# Swapping side chains on a nanobody against a fungal nucleotidase

A proline sits partway along a surface loop of fungal 3'(2'),5'-bisphosphate nucleotidase, its ring offering a small, rigid patch of hydrocarbon. Our starting nanobody gathers several aromatic side chains around it. Every structure and binding outcome here comes from a prediction model, and none has been measured.

Target sequence: MGCPNLPVDAKNQNGEKGCLFITVKGQGAFQRNFSSSIETPISMSDIQSLADASFCESVESGHSNQSDSAKIAQLLGITKAPVRMDSQCKYCSISRGDAEVYLRLPVSASYEEKIWDHASGSLLVAEAGGIVSDVHGKPLDFSKGRTLATNSGVVATHAEIHGKVIEAVQKVLFPEGKL

Starting nanobody: QVQLVESGGGLVQAGGSLRLSCAVSGRTSKNHHMGWFRQAPGKEREFVAGIFTKNDYTYVADSAKGRFTISRDNAKNSVYLQMDSLKPEDTALYYCAANPDNRGGPIYSDSGVDYWGQGTQVTVSS

Modelled complex:
């Protein structure tokens, strides 16, 4: 996966940009800068607590349900400012440890996610030590043609926090009226 | 807090070998990156070699490939740079570098490094 506008070093947002992210199932996840021949291993961050996690969100804040994302962050006790970038790079950014939670909440009941937007990114996250599912915690099913027809939204997180994140997503999106 | 202390630098003849050591103290996560950079006089500090401690995967700059080997000893909490077939152009101040948690990712450039040692001088005479 190529990220021409992603900083090669997450700690230097104004520095060199342009990264390739490389994965083969069972071989791990790797980054290579456009200017270099060096492939280096990447993994999701080794966070000490859920409160230290960060969300990865779109730079175009009006194009996502950010009020639901904010409620989910509040339920999880997450107070750090989100890491913002375009949607092409979000899988890559969490896979190298820039952030720990990527939410793509359903925008409508009828919208179906396209498989080409998620197939390589979900593999990268899995090889980096994460879990990718829909908002119900179901694995993404790429066998239904051009779309993820049997899935609703996308949730990509560090593996150890995925269950808690899904629980918070469920409480916000599907409240029983007692919350 | 992480502290890094390099040793093993010195003067060596071309074609010779040196082994640099970096003693690591302080808190590190289970999975992190460590490595070596060098700075020759009048040049920018450049990446030499790195290691990911999860699986000891090593990555080495082209200029050092085949000649330099990075390794670590978890019991001694130390990282090593074995330098063989040394050339005069390897003359530089060598720095140990660490990202003690994996949030910052791999070590590629000096701006991506959380902690530095003070450096150890390597001088290769012709």
């Amino acid at each position: 996966m190529g990220c021409p506008n992603l900083p090669v070093d997450a700690k230097n947002q104004n520095g060199e940009k342009g990264c390739l992210f490389i994965t083969v199932k069972g071989q791990g996840a790797f980054q290579r800068n456009f200017s270099s021949s060096i492939e280096t291993p990447i993994s999701m961050s080794d966070i000490q607590s859920l409160a230290d996690a960060s969300f990865c969100e779109s730079v175009e804040s009006g194009h996502s349900n950010q009020s639901d994302s904010a409620k989910i962050a509040q339920l999880l006790g997450i107070t750090k400012a989100p890491v913002r970038m375009d949607s092409q790079c979000k899988y890559c950014s969490i896979s190298r440890g820039d952030a720990e939670v990527y939410l793509r909440l359903p925008v409508s009941a009828s919208y179906e996610e396209k498989i080409w937007d998620h197939a390589s990114g979900s593999l990268l996250v899995a090889e980096a030590g994460g879990i990718v599912s829909d908002v119900h915690g179901k694995p993404l099913d790429f066998s239904k043609g051009r779309t993820l027809a049997t899935n609703s939204g996308v949730v990509a997180t560090h593996a150890e926090i995925h269950g808690k994140v899904i629980e918070a997503v469920q409480k916000v999106l599907f409240p029983e009226g007692k919350l | 807090q992480v502290q890094l202390v390099e040793s093993g630098g010195g003067l060596v003849q071309a074609g010779g070998s040196l082994r640099l050591s970096c003693a690591v103290s302080g808190r590190t996560s289970k999975n992190h990156h460590m490595g070596w950079f060098r700075q020759a006089p009048g040049k920018e500090r450049e990446f030499v070699a790195g290691i990911f401690t999860k699986n000891d995967y090593t990555y080495v700059a082209d200029s050092a490939k085949g000649r330099f080997t990075i390794s670590r000893d978890n019991a001694k909490n130390s990282v090593y740079l074995q330098m063989d077939s040394l050339k005069p152009e390897d003359t530089a101040l060598y720095y140990c570098a660490a990202n003690p948690d994996n949030r910052g990712g791999p070590i590629y450039s000096d701006s991506g490094v959380d902690y530095w040692g003070q450096g150890t001088q390597v001088t290769v005479s012709s």

Numbering runs sequentially along each chain, with no antibody scheme. That proline is the target's Pro41, and the binder meets it with His33 from CDR1 and Phe52, Tyr57 and Tyr59 from CDR2. Each mutant is built on, and compared with, the best design so far: the baseline.

## Asn99 to Ser, Tyr108 to Arg, Ser111 to Gly

The model says these CDR3 swaps plainly weaken the interface. Tyr108 had rested against the target's Asn33 and Thr40, while Asn99 and Ser111 only grazed the surface. The mutant has no reliable docked position, so we can't single out a cause.

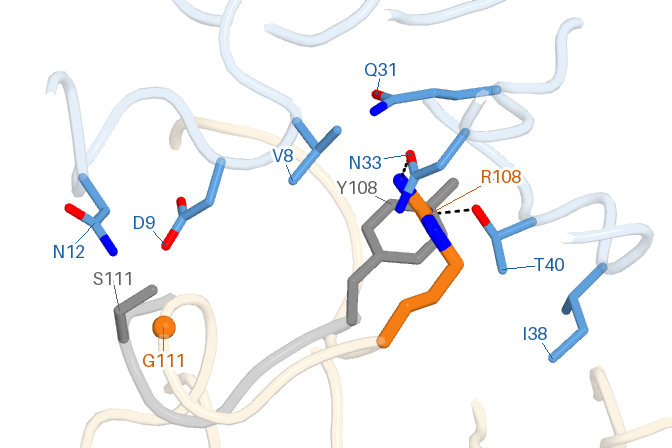
Tyr108 to Arg and Ser111 to Gly near target Asn12, Asn33 and Thr40, with old side chains gray, new ones orange and target residues blue. These views use one predicted model apiece and draw its polar contacts as dashes; only those that persist from model to model count as bonds in the text.

## Lys30 to Arg, Tyr108 to Val

What this pair produces is plainly tighter predicted binding, and it becomes the baseline. In CDR1, Arg30 keeps the backbone hydrogen bond that Lys30 made to the target's Asp46. Val108 only brushes the target's Asn33, Ile38 and Thr40. The tyrosine is evidently dispensable, though lighter contact doesn't explain the gain.

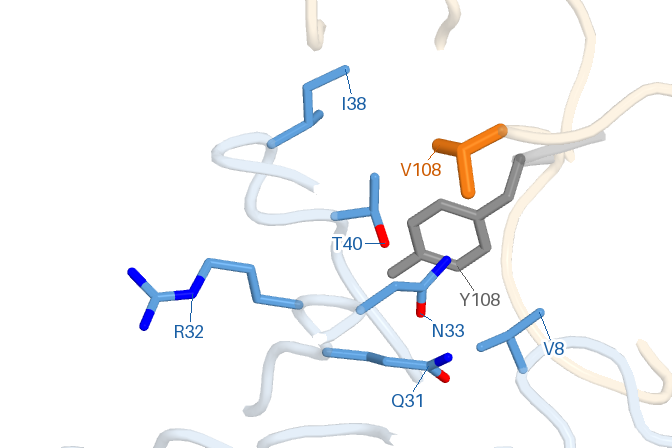
Tyr108 to Val beside target Asn33, Ile38 and Thr40.

## Tyr57 to Thr

Compared with the baseline, Tyr57 to Thr is predicted to roughly preserve affinity. The shorter side chain still meets the target's Pro41 but no longer reaches its Phe30, which suggests that the extra reach adds little. With no clear gain, the baseline keeps Tyr57.

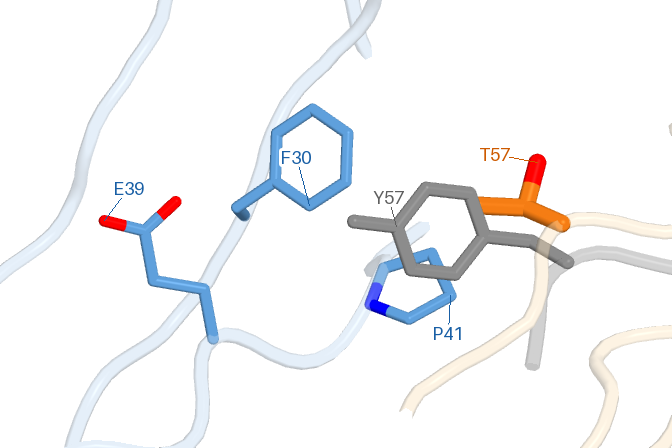
Tyr57 to Thr beside target Phe30 and Pro41.

## Tyr59 to Gly

The Gly59 mutant falls far short of the baseline in predicted binding. Tyr59 lies across the target's Ile38, Thr40 and Pro41, and without it the model cannot settle on a pose. Glycine removes that whole surface and may also loosen the binder's backbone.

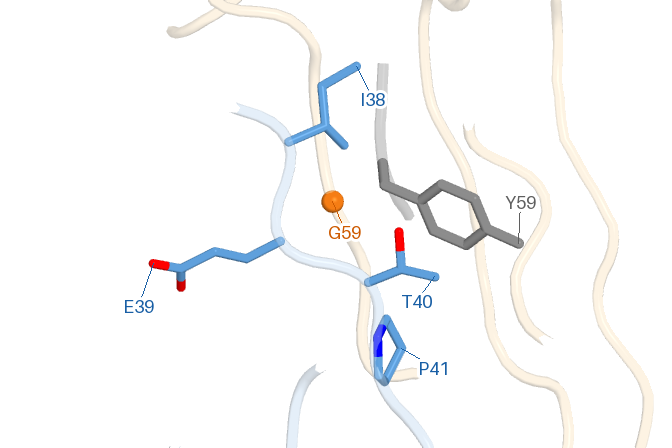
Tyr59 to Gly beside target Ile38, Thr40 and Pro41.

## Gly104 to Asp

According to the model, this CDR3 swap plainly weakens the interface. Gly104 had no lasting contact, and aspartate just skims the target's Asp9 and Lys11. An acid near Asp9 could be unwelcome, or the loop may need glycine's flexibility.

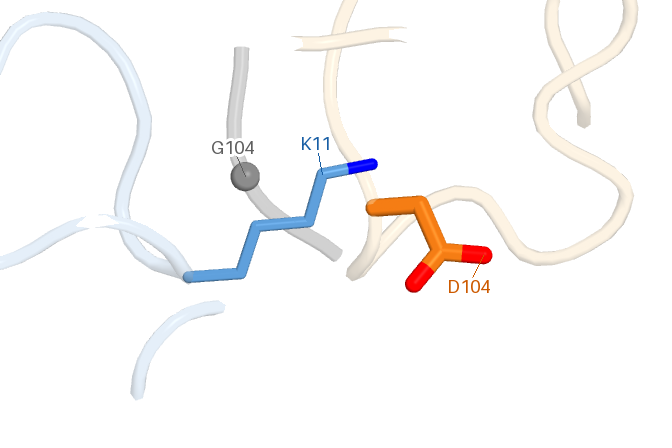
Gly104 to Asp near target Lys11, with the old binder laid onto the new pose.

## Pro106 to Ser

This CDR3 swap yields plainly tighter predicted binding and is carried forward. Proline sat against the target's Thr40, whereas serine lightly touches its Val8, Gln31 and Asn33. Elsewhere, the binder's Lys54 gains a hydrogen bond to target Ser43, while its Ser29 and Arg30 lose their hold on target Asp46. Removing proline's backbone constraint may let the nanobody reseat itself.

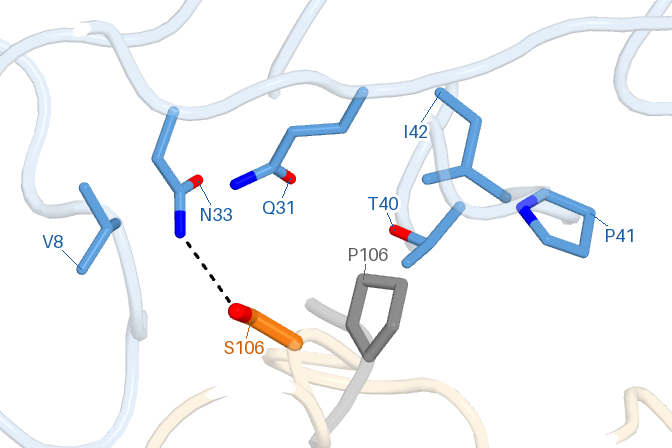
Pro106 to Ser among target Val8, Gln31, Asn33 and Thr40.

## Phe52 to Asn, Val108 to Asp, Ser109 to Thr

Together, these swaps are expected to reduce affinity sharply. Phe52 had covered the target's Pro41, Val108 had settled against its Ile38, and Ser109 had no regular partner. No dependable pose emerges. Putting polar groups against two nonpolar patches is a plausible cause, but the swaps can't be separated.

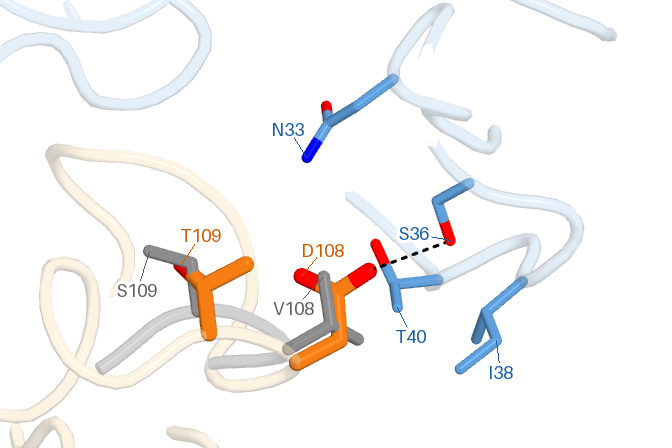
Val108 to Asp and Ser109 to Thr near target Asn33, Ile38 and Thr40.

## Asn102 to Lys

The Lys102 mutant's modelled binding badly underperforms the baseline. In CDR3, Asn102 hydrogen-bonds to the target's Ser43 and to the backbone at Ser43 and Met44. Lysine gives up those bonds and ends up near the target's Lys11, a like charge. The binder's Lys54 also loses its bond to Ser43. A short amide, able to donate and accept hydrogen bonds, seems much better suited here.

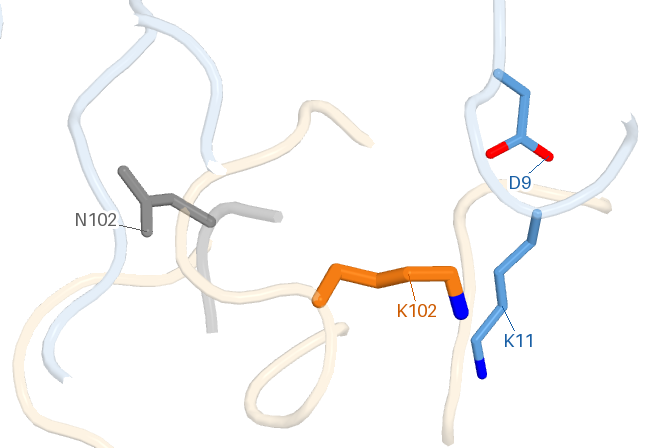
Asn102 to Lys near target Asp9 and Lys11, with the old binder laid onto the new pose.

## Tyr59 to Ile, Asn102 to Lys, Arg103 to Gly

The model says this combination greatly weakens the interface. Ile59 keeps the target's Ile38 and Thr40 but misses Pro41. Lys102 trades asparagine's hydrogen bonds for contact with target Gly97. Gly103 removes a positive charge near target Lys80 and bonds backbone to backbone with Ala10 and Arg96. Those new bonds apparently can't cover the losses, which include the links from binder Lys54 and Asp62 to target Ser43 and Ser37.

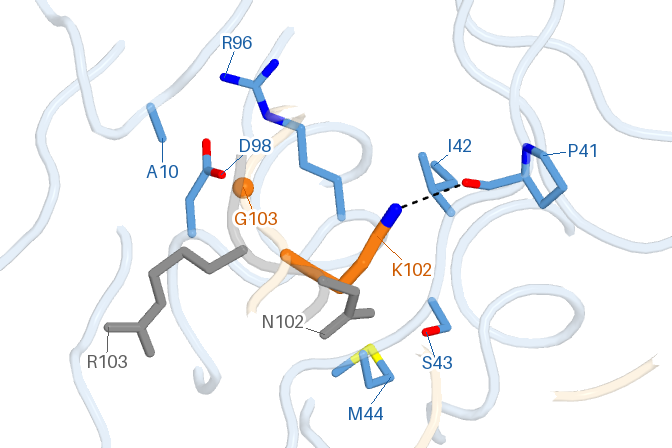
Arg103 to Gly and Asn102 to Lys near target Ala10, Ser43, Met44 and Arg96.

## Lys54 to Met, Tyr57 to Ile, Ser109 to Thr

The predicted result is plainly tighter binding, and all three swaps join the baseline. In CDR2, Met54 leans on the target's Ser43 where lysine had hydrogen-bonded, and Ile57 keeps contact with its Phe30 and Pro41. Thr109 stays clear of the target. The binder's Asn102 gains a bond to the backbone of target Arg96, while its His33 and Asp62 lose bonds to Pro41 and Ser37. Nonpolar packing may suit this edge, though no swap can claim the credit alone.

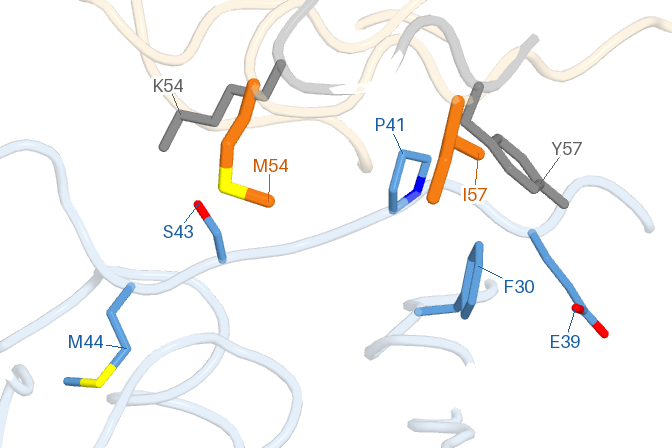
Tyr57 to Ile and Lys54 to Met beside target Phe30, Pro41 and Ser43.

## Tyr59 to His, Ser106 to Tyr

Against the baseline, this pair is predicted to cut affinity steeply, and the model finds no convincing placement. Histidine offers the target's Ile38, Thr40 and Pro41 a smaller, more polar ring. Tyrosine adds bulk where Ser106 now nestles against target Asp9. Either could be responsible.

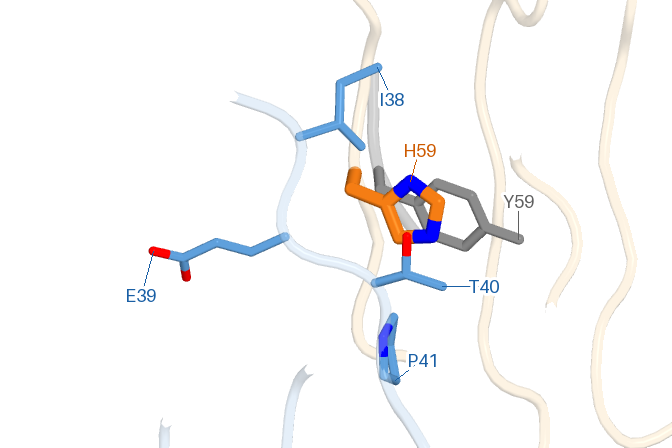
Tyr59 to His beside target Ile38, Thr40 and Pro41.

## Arg30 to Lys, Phe52 to Leu, Gly105 to Pro

This mutant plainly trails the baseline in computed binding. Lys30 restores the backbone bond to the target's Asp46, and Leu52 keeps its Pro41 while exchanging Ser43 for Ile42. Pro105 meets target Gln31 and Thr40 but loses glycine's backbone hydrogen bond to Asn33, perhaps because proline has no amide hydrogen. The salt bridge from binder Asp101 to target Lys11 also goes, although binder Asp62 regains target Ser37.

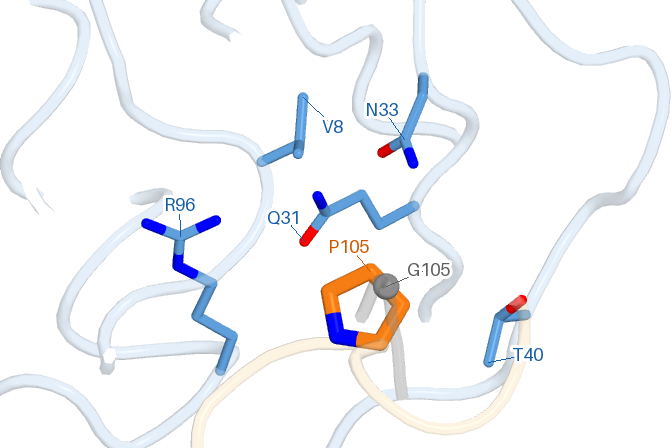
Gly105 to Pro among target Gln31, Asn33 and Thr40.

## Ser29 to Asn, Tyr59 to Thr, Gly105 to Glu

The model reports a much weaker interface for these swaps, with no trustworthy pose. Ser29, in CDR1, had no stable contact to lose. Threonine is probably too short to span the target's Ile38 to Pro41 as Tyr59 does, and glutamate may crowd the spot where Gly105 bonds to target Asn33.

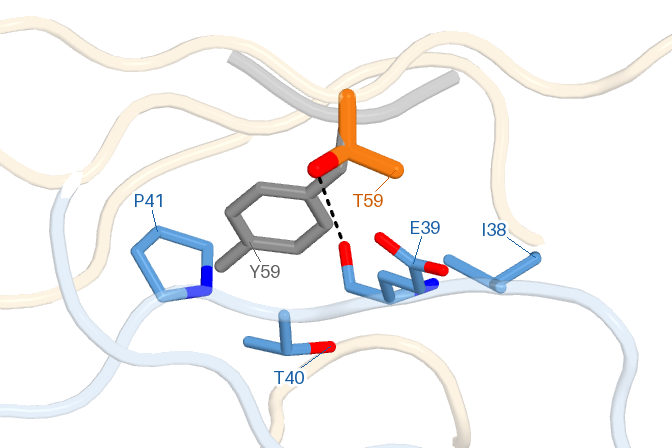
Tyr59 to Thr beside target Ile38, Thr40 and Pro41.

## Asn102 to Leu, Gly105 to Ala

What these swaps produce is far weaker predicted binding. Leucine is about asparagine's size, but its side chain cannot hydrogen-bond, and it merely grazes the target's Ser43, Met44, Ser45 and Arg96. Ala105 meets target Asp9 and drops the bond to Asn33. The binder's His33 and Asp62 recover their hydrogen bonds, but its Asp101 and Ser106 lose their partners. The damage may well come from unfastening CDR3.

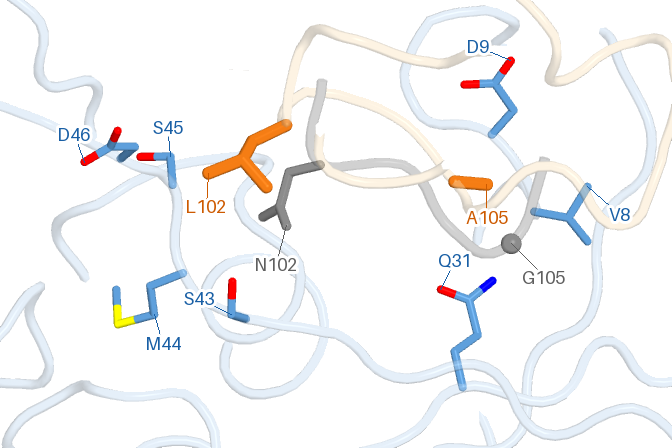
Asn102 to Leu and Gly105 to Ala near target Asp9, Ser43 and Met44.

## Tyr59 to Leu

On its own, Tyr59 to Leu is predicted to reduce affinity drastically, leaving the pose uncertain. Leucine is sizeable and nonpolar, so that alone appears insufficient. The target's Ile38, Thr40 and Pro41 seem to call for tyrosine's long, flat shape.

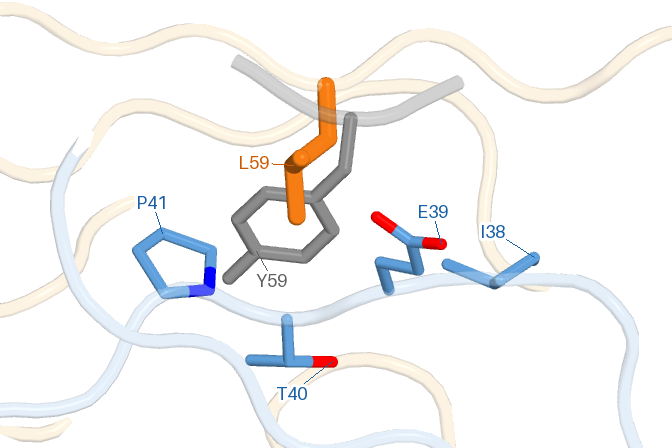
Tyr59 to Leu beside target Ile38, Thr40 and Pro41.

## Asp101 to Thr

The Thr101 mutant plainly underperforms the baseline in predicted binding. In CDR3, aspartate formed a salt bridge with the target's Lys11, and neutral threonine finds no lasting partner. The binder's Asn102 also loses its bond to target Arg96, while its His33 and Asp62 regain theirs to Pro41 and Ser37. The charge pair probably helps hold CDR3 in place.

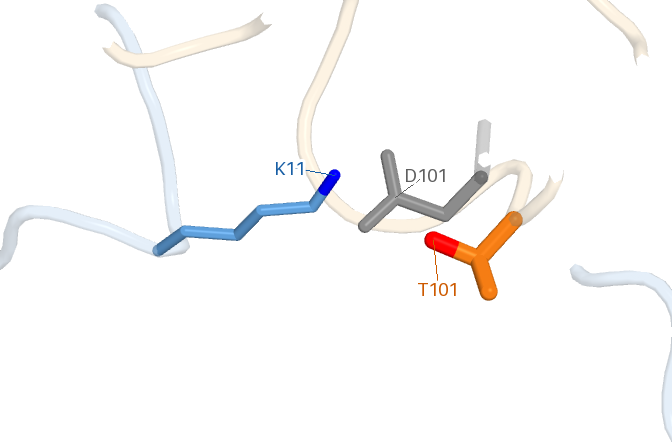
Asp101 to Thr beside target Lys11.

## Phe52 to Tyr, Ser106 to Asp

The model says this pair weakens the interface severely. Tyr52 keeps the target's Pro41, adds Ile42 and hydrogen-bonds to Ser43. Asp106 leaves target Asp9, possibly repelled, and bonds to Thr40. The binder's Arg103 and Gly104 gain bonds to the target backbone, while its Asn102 loses the one to Arg96. These mostly favorable-looking contacts don't explain the drop.

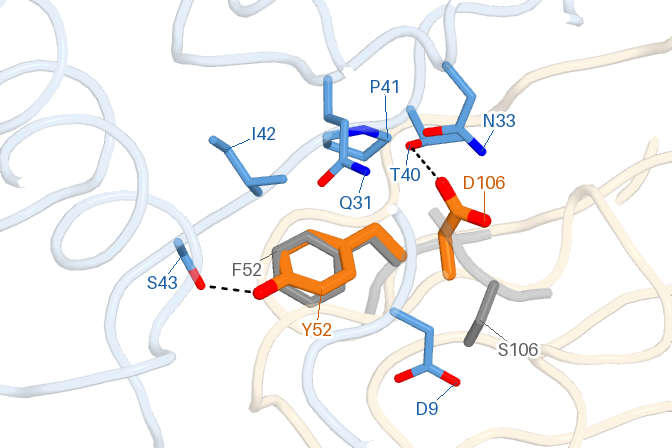
Phe52 to Tyr and Ser106 to Asp near target Asp9, Thr40, Pro41 and Ser43.

## The best design

The best design carries Lys30 to Arg, Lys54 to Met, Tyr57 to Ile, Pro106 to Ser, Tyr108 to Val and Ser109 to Thr. Its predicted binding is far better than the starting nanobody's, though the model is only moderately confident of the interface.

Final nanobody: QVQLVESGGGLVQAGGSLRLSCAVSGRTSRNHHMGWFRQAPGKEREFVAGIFTMNDITYVADSAKGRFTISRDNAKNSVYLQMDSLKPEDTALYYCAANPDNRGGSIVTDSGVDYWGQGTQVTVSS

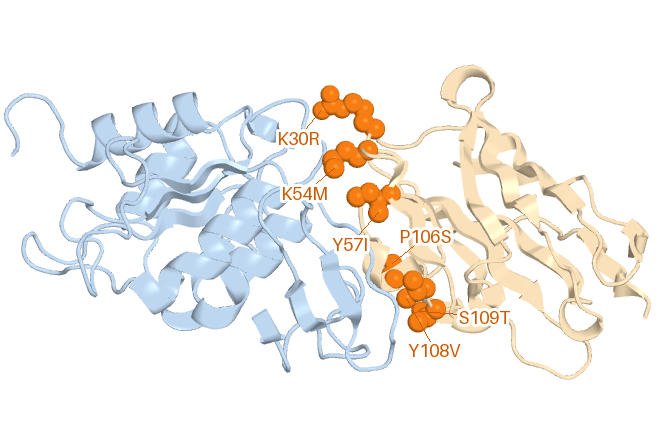
The whole final complex, with the target pale blue, the binder pale orange and side chains that differ from the start as orange spheres.

## What this target wants

The predictions favor a largely nonpolar cover over the target loop from Ile38 to Ser43. Binder position 59 wants tyrosine: glycine and leucine each fare badly alone, as do combinations containing isoleucine, histidine or threonine. Phe52 looks worth keeping, though it is only ever changed alongside other residues. The binder's His33 also meets Pro41, and its framework Phe47 meets Ile38. Positions 57 and 108 manage without aromatic rings, and the best design has aliphatic side chains there and methionine at 54.

In CDR3, the predictions favor precise polar contacts: Asn102 for target Ser43 and the nearby backbone, and an acid at 101 for target Lys11. Small residues appear to suit the next stretch, with glycine at 104, glycine at 105 for the backbone bond to target Asn33, and serine rather than proline at 106.

The model argues against replacing Tyr59, putting lysine at 102, neutralizing Asp101 or adding an acid at 104. Leucine at 102, any side chain at 105, and bulk or charge at 106 and 108 also look risky, though that evidence comes only from combined swaps.